Client: The target is a type II toxin-antitoxin system prevent-host-death family antitoxin from an unclassified Streptomyces, possibly just one domain.

Target sequence: MSTPEPSVERPSVTMDDIKNRWTERVVRPARSGTTQVVTYRGHDACKLMPAEEFEAFRESHPIATTEYKAYDAKRLRAEIVRACEEEGRAALVSAGGRRPVFAFVPLGYPAL

Starting nanobody, numbered sequentially: QVQLQESGGGLVQAGGSLRLSCAASGNTFNIDWMGWYRQAPGKEREFVASIFSKGGTNYADSVKGRFTISRDNAKNTVYLQMNSLKPEDTAVYYCAVLALYRGRTITVQEYWGQGTQVTVSS

Backbone model:
Amino acid sequence: MSTPEPSVERPSVTMDDIKNRWTERVVRPARSGTTQVVTYRGHDACKLMPAEEFEAFRESHPIATTEYKAYDAKRLRAEIVRACEEEGRAALVSAGGRRPVFAFVPLGYPAL
Amino acid sequence: QVQLQESGGGLVQAGGSLRLSCAASGNTFNIDWMGWYRQAPGKEREFVASIFSKGGTNYADSVKGRFTISRDNAKNTVYLQMNSLKPEDTAVYYCAVLALYRGRTITVQEYWGQGTQVTVSS
Repeated sequence: MSTPEPSVERPSVTMDDIKNRWTERVVRPARSGTTQVVTYRGHDACKLMPAEEFEAFRESHPIATTEYKAYDAKRLRAEIVRACEEEGRAALVSAGGRRPVFAFVPLGYPAL
Repeated sequence: QVQLQESGGGLVQAGGSLRLSCAASGNTFNIDWMGWYRQAPGKEREFVASIFSKGGTNYADSVKGRFTISRDNAKNTVYLQMNSLKPEDTAVYYCAVLALYRGRTITVQEYWGQGTQVTVSS
């Protein structure tokens, strides 16, 4: 059985990672300043980016944004990702506290 | 790299209309976001409107209901329909795009046009 070609060229997370490996795969990388591609149904759908970078960019590039707590973001992840892809919306997420930690953003949105 | 050329500016009476166009050329395969900004003399550049390739739009409050952004993806061209123009809309209007490049990571580059003058007389 041949192995697929390695895909370590860029950090990425799956919808399963978002649901089931939240601290390890989503929160810690965001707090370390890492932007990751979200894969959904076999394609790159959107990005998770650190909240500080998102807030800085949206000052000059407004985007419709909905705020979520971690529980709701995990539960509604498919709806959030579809809104990024289809409506150009962002989702700003607070994880384990009051301050946002990261945002879901469209793939082609931020440039830092 | 991407080059942008705005057109459609000019002089118009208050209450009139203009339609701006911005054509992108060069490496345009992955332009997902296109937007318009404006800058009046002595003021900072301000956001006007943006549009994603699948149609999601955003507008500055000062232009909502009067301006409409649209795009033709086949031509890599964005348009700004400006109705009910006011003297305070007088500015140089700039087109901007965010181009998505896929490689070892996803990179987004921002490109700007040189601007087109819009003057609204009272």

Consultant: All structures and binding outcomes here are computed rather than measured.

Client: Does changing the nanobody's Trp33 to Tyr, Arg102 to Pro and Arg104 to Ser do anything to binding?

Consultant: Yes, it strengthens predicted binding, so this variant becomes the baseline. In CDR1, Tyr33 keeps tryptophan's contact with target His61. CDR3 gives up Arg102's salt bridge to target Asp44 and Arg104's contact with Glu9. The pose shifts, and binder Lys54 gains a salt bridge to target Glu85. No single replacement can take the credit.

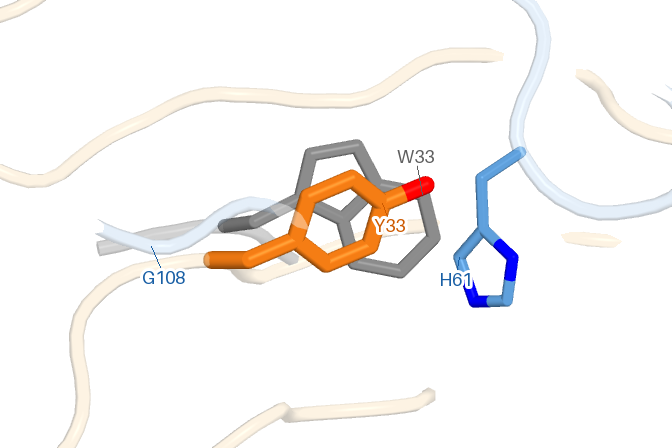
Trp33 to Tyr beside target His61 and Gly108, with the old side chain gray, the new orange and target residues blue. Only one of the repeated predictions is pictured each time, with dashes for its possible hydrogen bonds; the text follows the consensus of the predictions, so the two can differ.

Client: In which direction do Gly56 to Glu, Asn58 to Trp and Thr107 to Leu push binding?

Consultant: Sharply downward in the prediction, with no reliable pose. In CDR2, Asn58 loses its hydrogen bonds to the target backbone at Ala64 and Gly88, while Glu56 would put negative charge near target Glu86 and Glu87. Either could hurt, as could the CDR3 replacement.

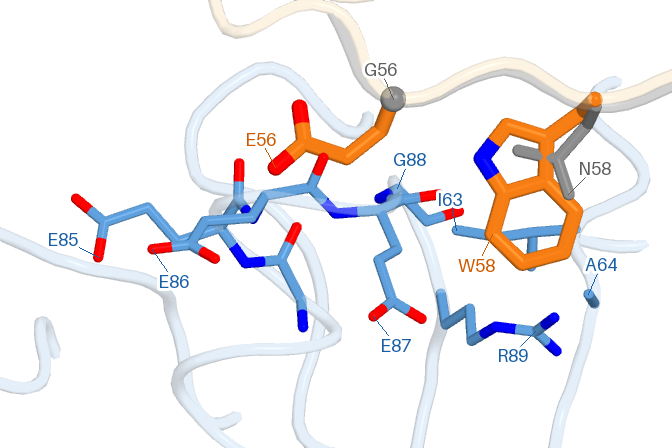
Asn58 to Trp and Gly56 to Glu, overlaid on the baseline pose near target Ala64 and Glu86 to Gly88.

Client: Tighter or looser after Asp32 to Thr, Phe52 to Gln and Asn58 to Phe?

Consultant: Much looser, as modelled, and no dependable pose emerges. The baseline's Phe52 rests against target Gly88, Pro106, Gly108 and Tyr109, while Asp32 and Asn58 hydrogen-bond to the target backbone. Removing the ring and altering both polar groups together probably costs too much.

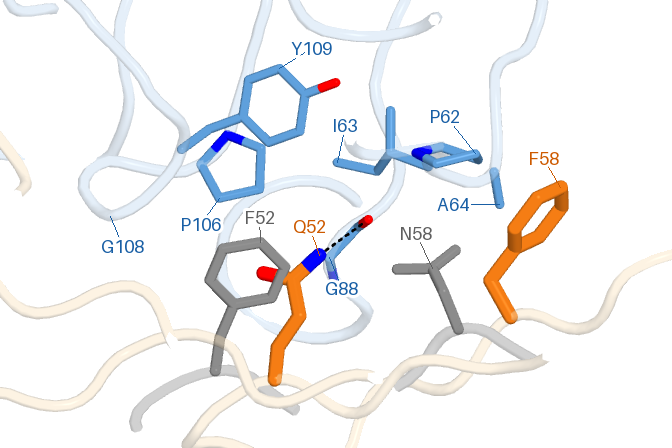
Phe52 to Gln and Asn58 to Phe, with target Ile63, Ala64, Gly88, Pro106 and Tyr109.

Client: Is Gly55 to Phe harmful or helpful?

Consultant: Very harmful, the prediction suggests. Glycine only grazes target Glu86, and the ring adds just a slight touch on Glu87. Meanwhile binder Lys54 loses its salt bridge and Asp32 its hydrogen bond. This CDR2 turn may need glycine's small size or flexibility.

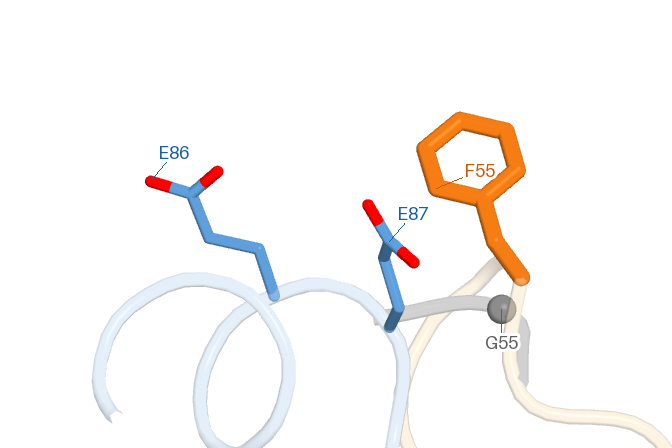
Gly55 to Phe near target Glu86 and Glu87, with the old binder overlaid on the new pose.

Client: Do Phe52 to Asn, Leu98 to Ile and Thr107 to Phe affect binding at all?

Consultant: Yes, they greatly weaken predicted binding, leaving the placement uncertain. Small, polar asparagine is unlikely to cover the surface Phe52 does. But Leu98, which sits against target Pro110, and Thr107, near the target's C-terminus, change too, so the cause stays open.

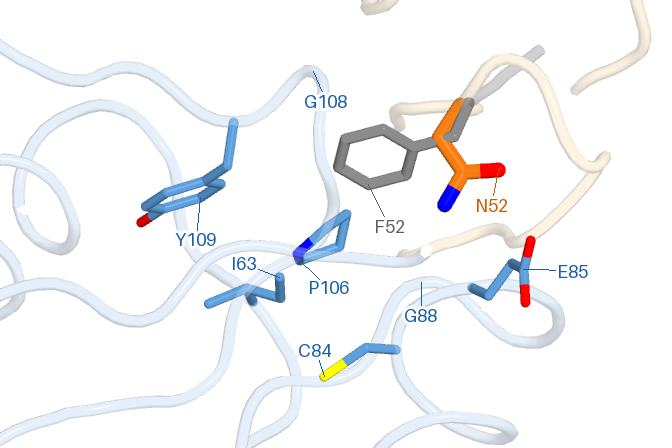
Phe52 to Asn, overlaid on the baseline pose among target Gly88, Pro106, Gly108 and Tyr109.

Client: Which way does Asp32 to Asn push binding?

Consultant: Steeply downward, by the prediction. Asparagine still touches target Gly108 but lacks aspartate's hydrogen bond to its backbone. The charge may matter, since the shapes are so similar, though that one bond hardly explains the size of the drop.

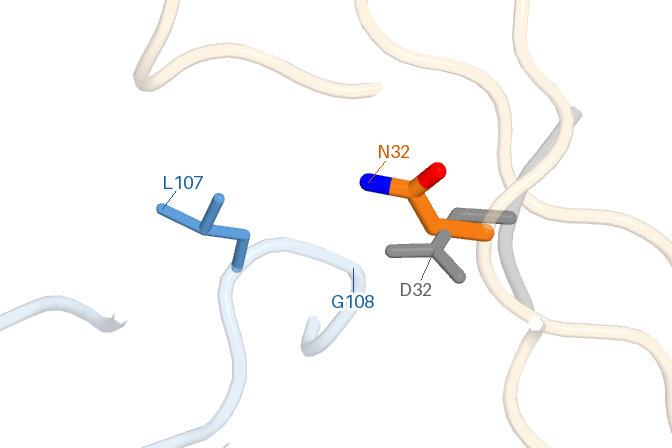
Asp32 to Asn beside target Leu107 and Gly108.

Client: Is binding tighter or looser after Tyr33 to Leu, Phe52 to Ile and Leu98 to Ser?

Consultant: Looser, as computed. Leu33 contacts target Gly108 instead of His61. Ile52 reaches Glu86 and Gly88 but lets go of Pro106, Gly108 and Tyr109, and Ser98 trades Pro110 for a hydrogen bond to the Gly108 backbone. Smaller side chains seem to cover this surface less well.

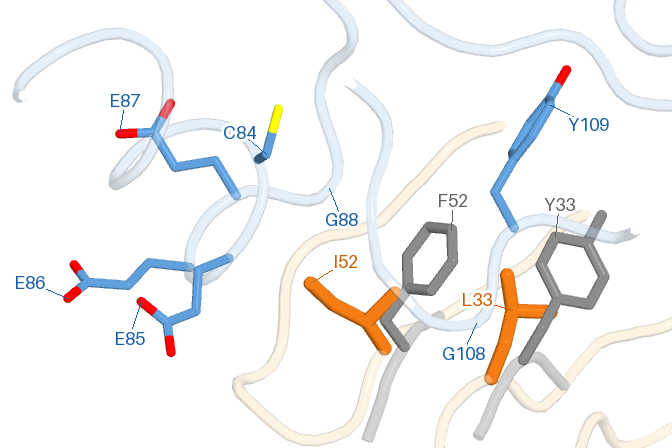
Phe52 to Ile and Tyr33 to Leu, with target Glu86, Gly88, Gly108 and Tyr109.

Client: Does Ser104 to Pro harm or help?

Consultant: It apparently does heavy harm to predicted binding. Serine has no lasting target contact, and proline merely brushes target Arg10. Elsewhere, binder Phe52 loses Tyr109, Asn58 its bond to Gly88, and Ile106 its contact with Thr35. Proline's rigid backbone may reshape CDR3 and disturb the fit.

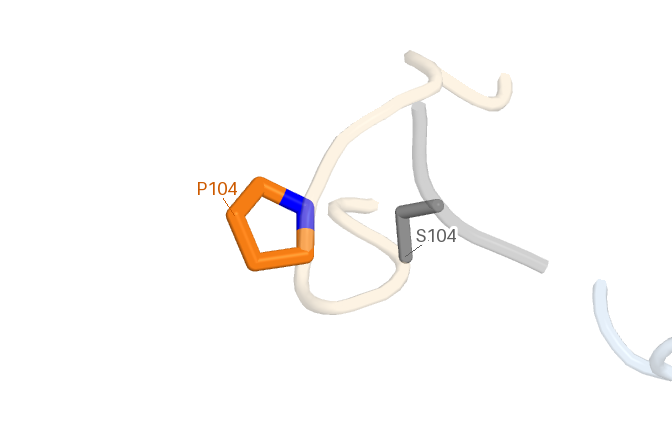
Ser104 to Pro, with the old binder overlaid on the new pose and no target residue close enough to draw.

Client: Does Glu110 to Leu do anything to binding?

Consultant: Yes, it weakens modelled binding considerably. Both side chains only skim target His61, but the surroundings rearrange. Binder Tyr33 moves from His61 to Pro110, Tyr37 switches its hydrogen bond from Ser60 to His61, and Ile106 loses its backbone bond to Lys47. Glutamate may help organize this polar patch.

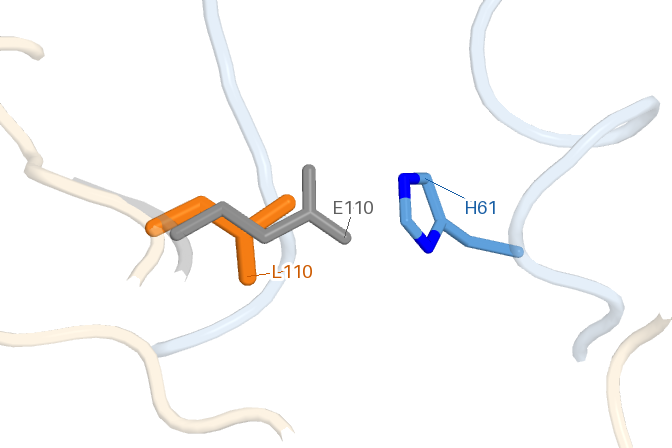
Glu110 to Leu next to target His61.

Client: In which direction does Thr105 to Arg move binding?

Consultant: Upward in the prediction, and this variant is the new baseline. Threonine makes only glancing contacts, whereas arginine lies against target Val37 and forms a salt bridge with Asp44, once the partner of Arg102. Its length and charge plausibly suit that spot. Binder Thr107 also gains a hydrogen bond to the target's Leu112 backbone.

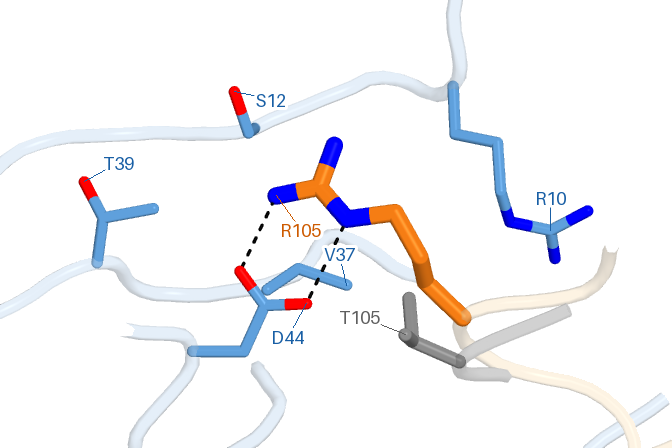
Thr105 to Arg, with target Arg10, Val37 and Asp44.

Client: Tighter or looser with Tyr33 to Asn, Ile106 to Leu and Thr107 to Leu?

Consultant: Far looser, the prediction says. Asn33 gives up target His61, and Leu107 loses threonine's hold on target Leu112. Leu106 still touches target Thr35 and Val37 but lacks the backbone hydrogen bond to Lys47. The losses may add up, though their shares are unknown.

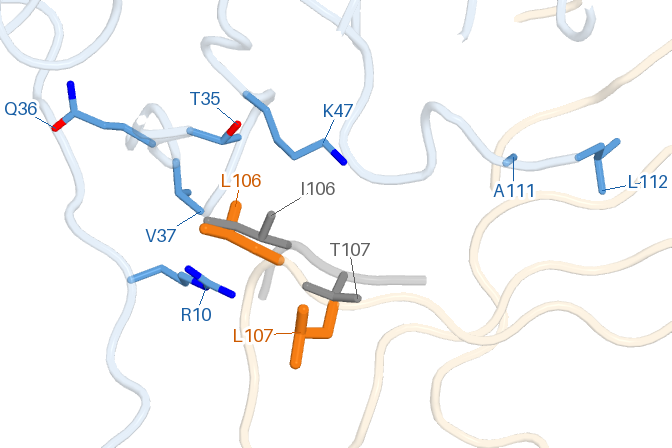
Ile106 to Leu and Thr107 to Leu, with target Thr35, Val37, Lys47 and Leu112.

Client: Are Gly56 to Ala, Ser104 to Gly and Ile106 to Leu harmful or helpful?

Consultant: Markedly harmful, as modelled. Ala56 gains contact with target Glu87, but nearby Asn58 loses its bond to Gly88. Gly104, like serine, holds nothing. Leu106 again lacks the Lys47 bond, so isoleucine's branching may favor the extended backbone needed there, although no variant isolates this.

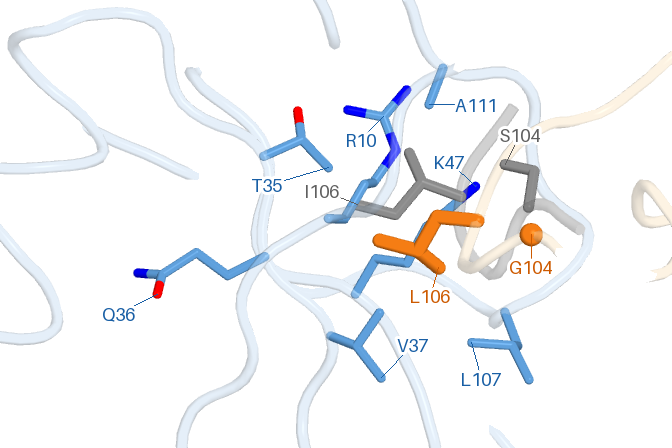
Ile106 to Leu and Ser104 to Gly, with target Thr35, Val37, Lys47 and Leu107.

Client: Do Leu98 to Gln, Arg105 to Ser and Thr107 to Tyr change binding at all?

Consultant: Yes, they weaken it in the prediction. Gln98 leaves target Pro110 to hydrogen-bond with His61. Ser105 bonds to Asp44 but cannot form a salt bridge, and Tyr107 touches Leu112 without threonine's hydrogen bond. The new polar contacts seem a poor exchange.

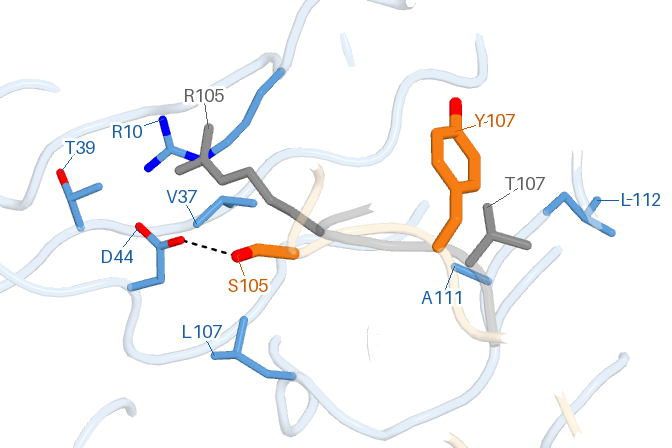
Arg105 to Ser and Thr107 to Tyr, with target Val37, Asp44 and Leu112.

Client: Where does Gly103 to Val push binding?

Consultant: Upward, as computed, making this the baseline. Glycine has no stable contact, and valine only grazes target Arg10, but binder Leu100 now settles against target Leu107 and Gly108. Valine may steady the loop. The contacts explain this only partly, since Asp32 and Thr107 lose their hydrogen bonds and Arg105 leaves Val37.

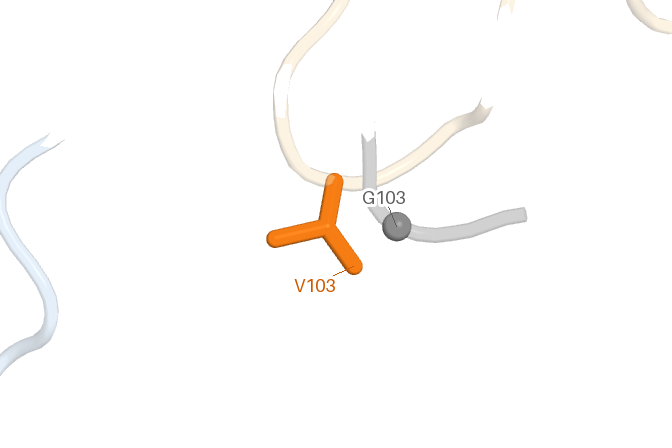
Gly103 to Val, with no target residue close enough to draw.

Client: Is it tighter or looser after Asp32 to Pro, Lys54 to Arg and Val103 to Leu?

Consultant: Much looser, in the prediction. Pro32 still touches target Gly108, Arg54 forms salt bridges with Glu86 as well as Glu85, and Leu103's backbone bonds to Glu5. Against those gains, binder Leu100 loses Gly108 and Ile106 loses Pro11. The contacts don't readily account for so large a fall.

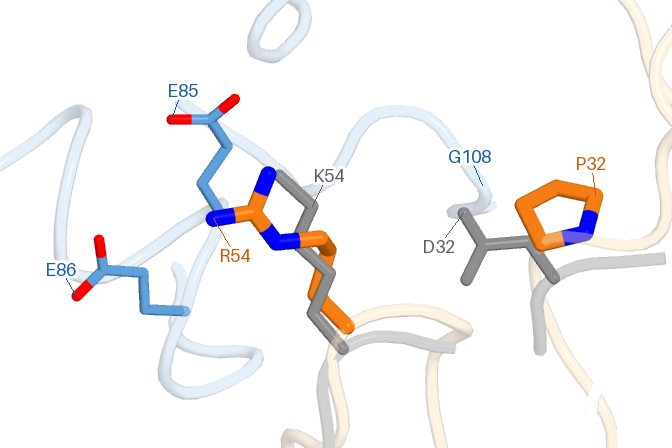
Lys54 to Arg and Asp32 to Pro, with target Glu85, Glu86 and Gly108.

Client: Is Leu98 to Arg helpful or harmful?

Consultant: Harmful to predicted binding, apparently. Arginine keeps leucine's contact with target Pro110 and adds a hydrogen bond to His61. However, binder Tyr33 loses His61 and Tyr37 loses its bond to Ser60. The long, charged side chain probably displaces its neighbors.

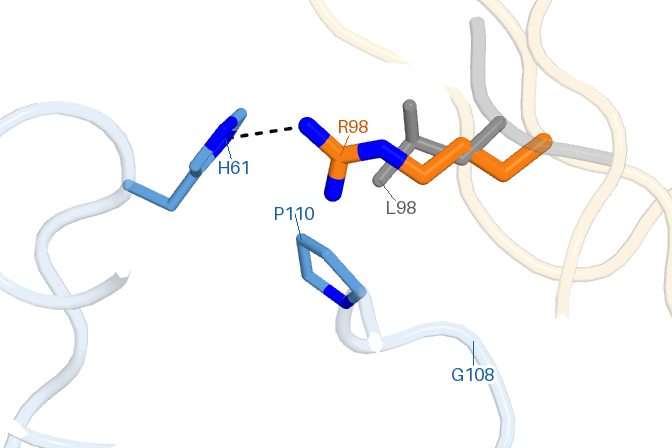
Leu98 to Arg among target His61, Gly108 and Pro110.

Client: Which design comes out best overall?

Consultant: The baseline carrying Tyr33, Pro102, Val103, Ser104 and Arg105. Its predicted binding is far better than the starting nanobody's, with a confidently modelled interface.

Final sequence: QVQLQESGGGLVQAGGSLRLSCAASGNTFNIDYMGWYRQAPGKEREFVASIFSKGGTNYADSVKGRFTISRDNAKNTVYLQMNSLKPEDTAVYYCAVLALYPVSRITVQEYWGQGTQVTVSS

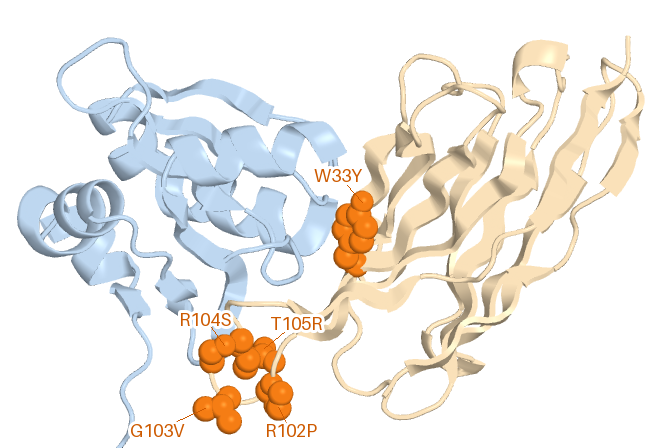
The final complex, with the target pale blue, the binder pale orange and side chains that differ from the start as orange spheres.

Client: What does this target want from a binder?

Consultant: The predictions favor aromatic and nonpolar cover over the target's Pro106 to Pro110 stretch, supplied by binder Phe52, Leu98, Leu100 and Val108, with Tyr33 against His61 and framework Phe47 against Pro62. They favor positive side chains facing target acids, Lys54 at Glu85 and Arg105 at Asp44, even though Arg105 also lies near the like-charged Arg10. Binder Tyr37 and Asn58 hydrogen-bond to the target backbone, while Ile106 rests on Val37 and bonds to Lys47 through its own backbone.

Some lightly contacting binder positions matter too: single replacements favor Asp32, Gly55, Val103 and Glu110, and argue against proline at 104 or arginine at 98. Shrinking the aromatics at 33 and 52 or replacing Asn58, Ile106 or Thr107 also looks unfavorable, though that evidence comes only from combined replacements. Above all, the predictions warn against adding a contact at the cost of those around it.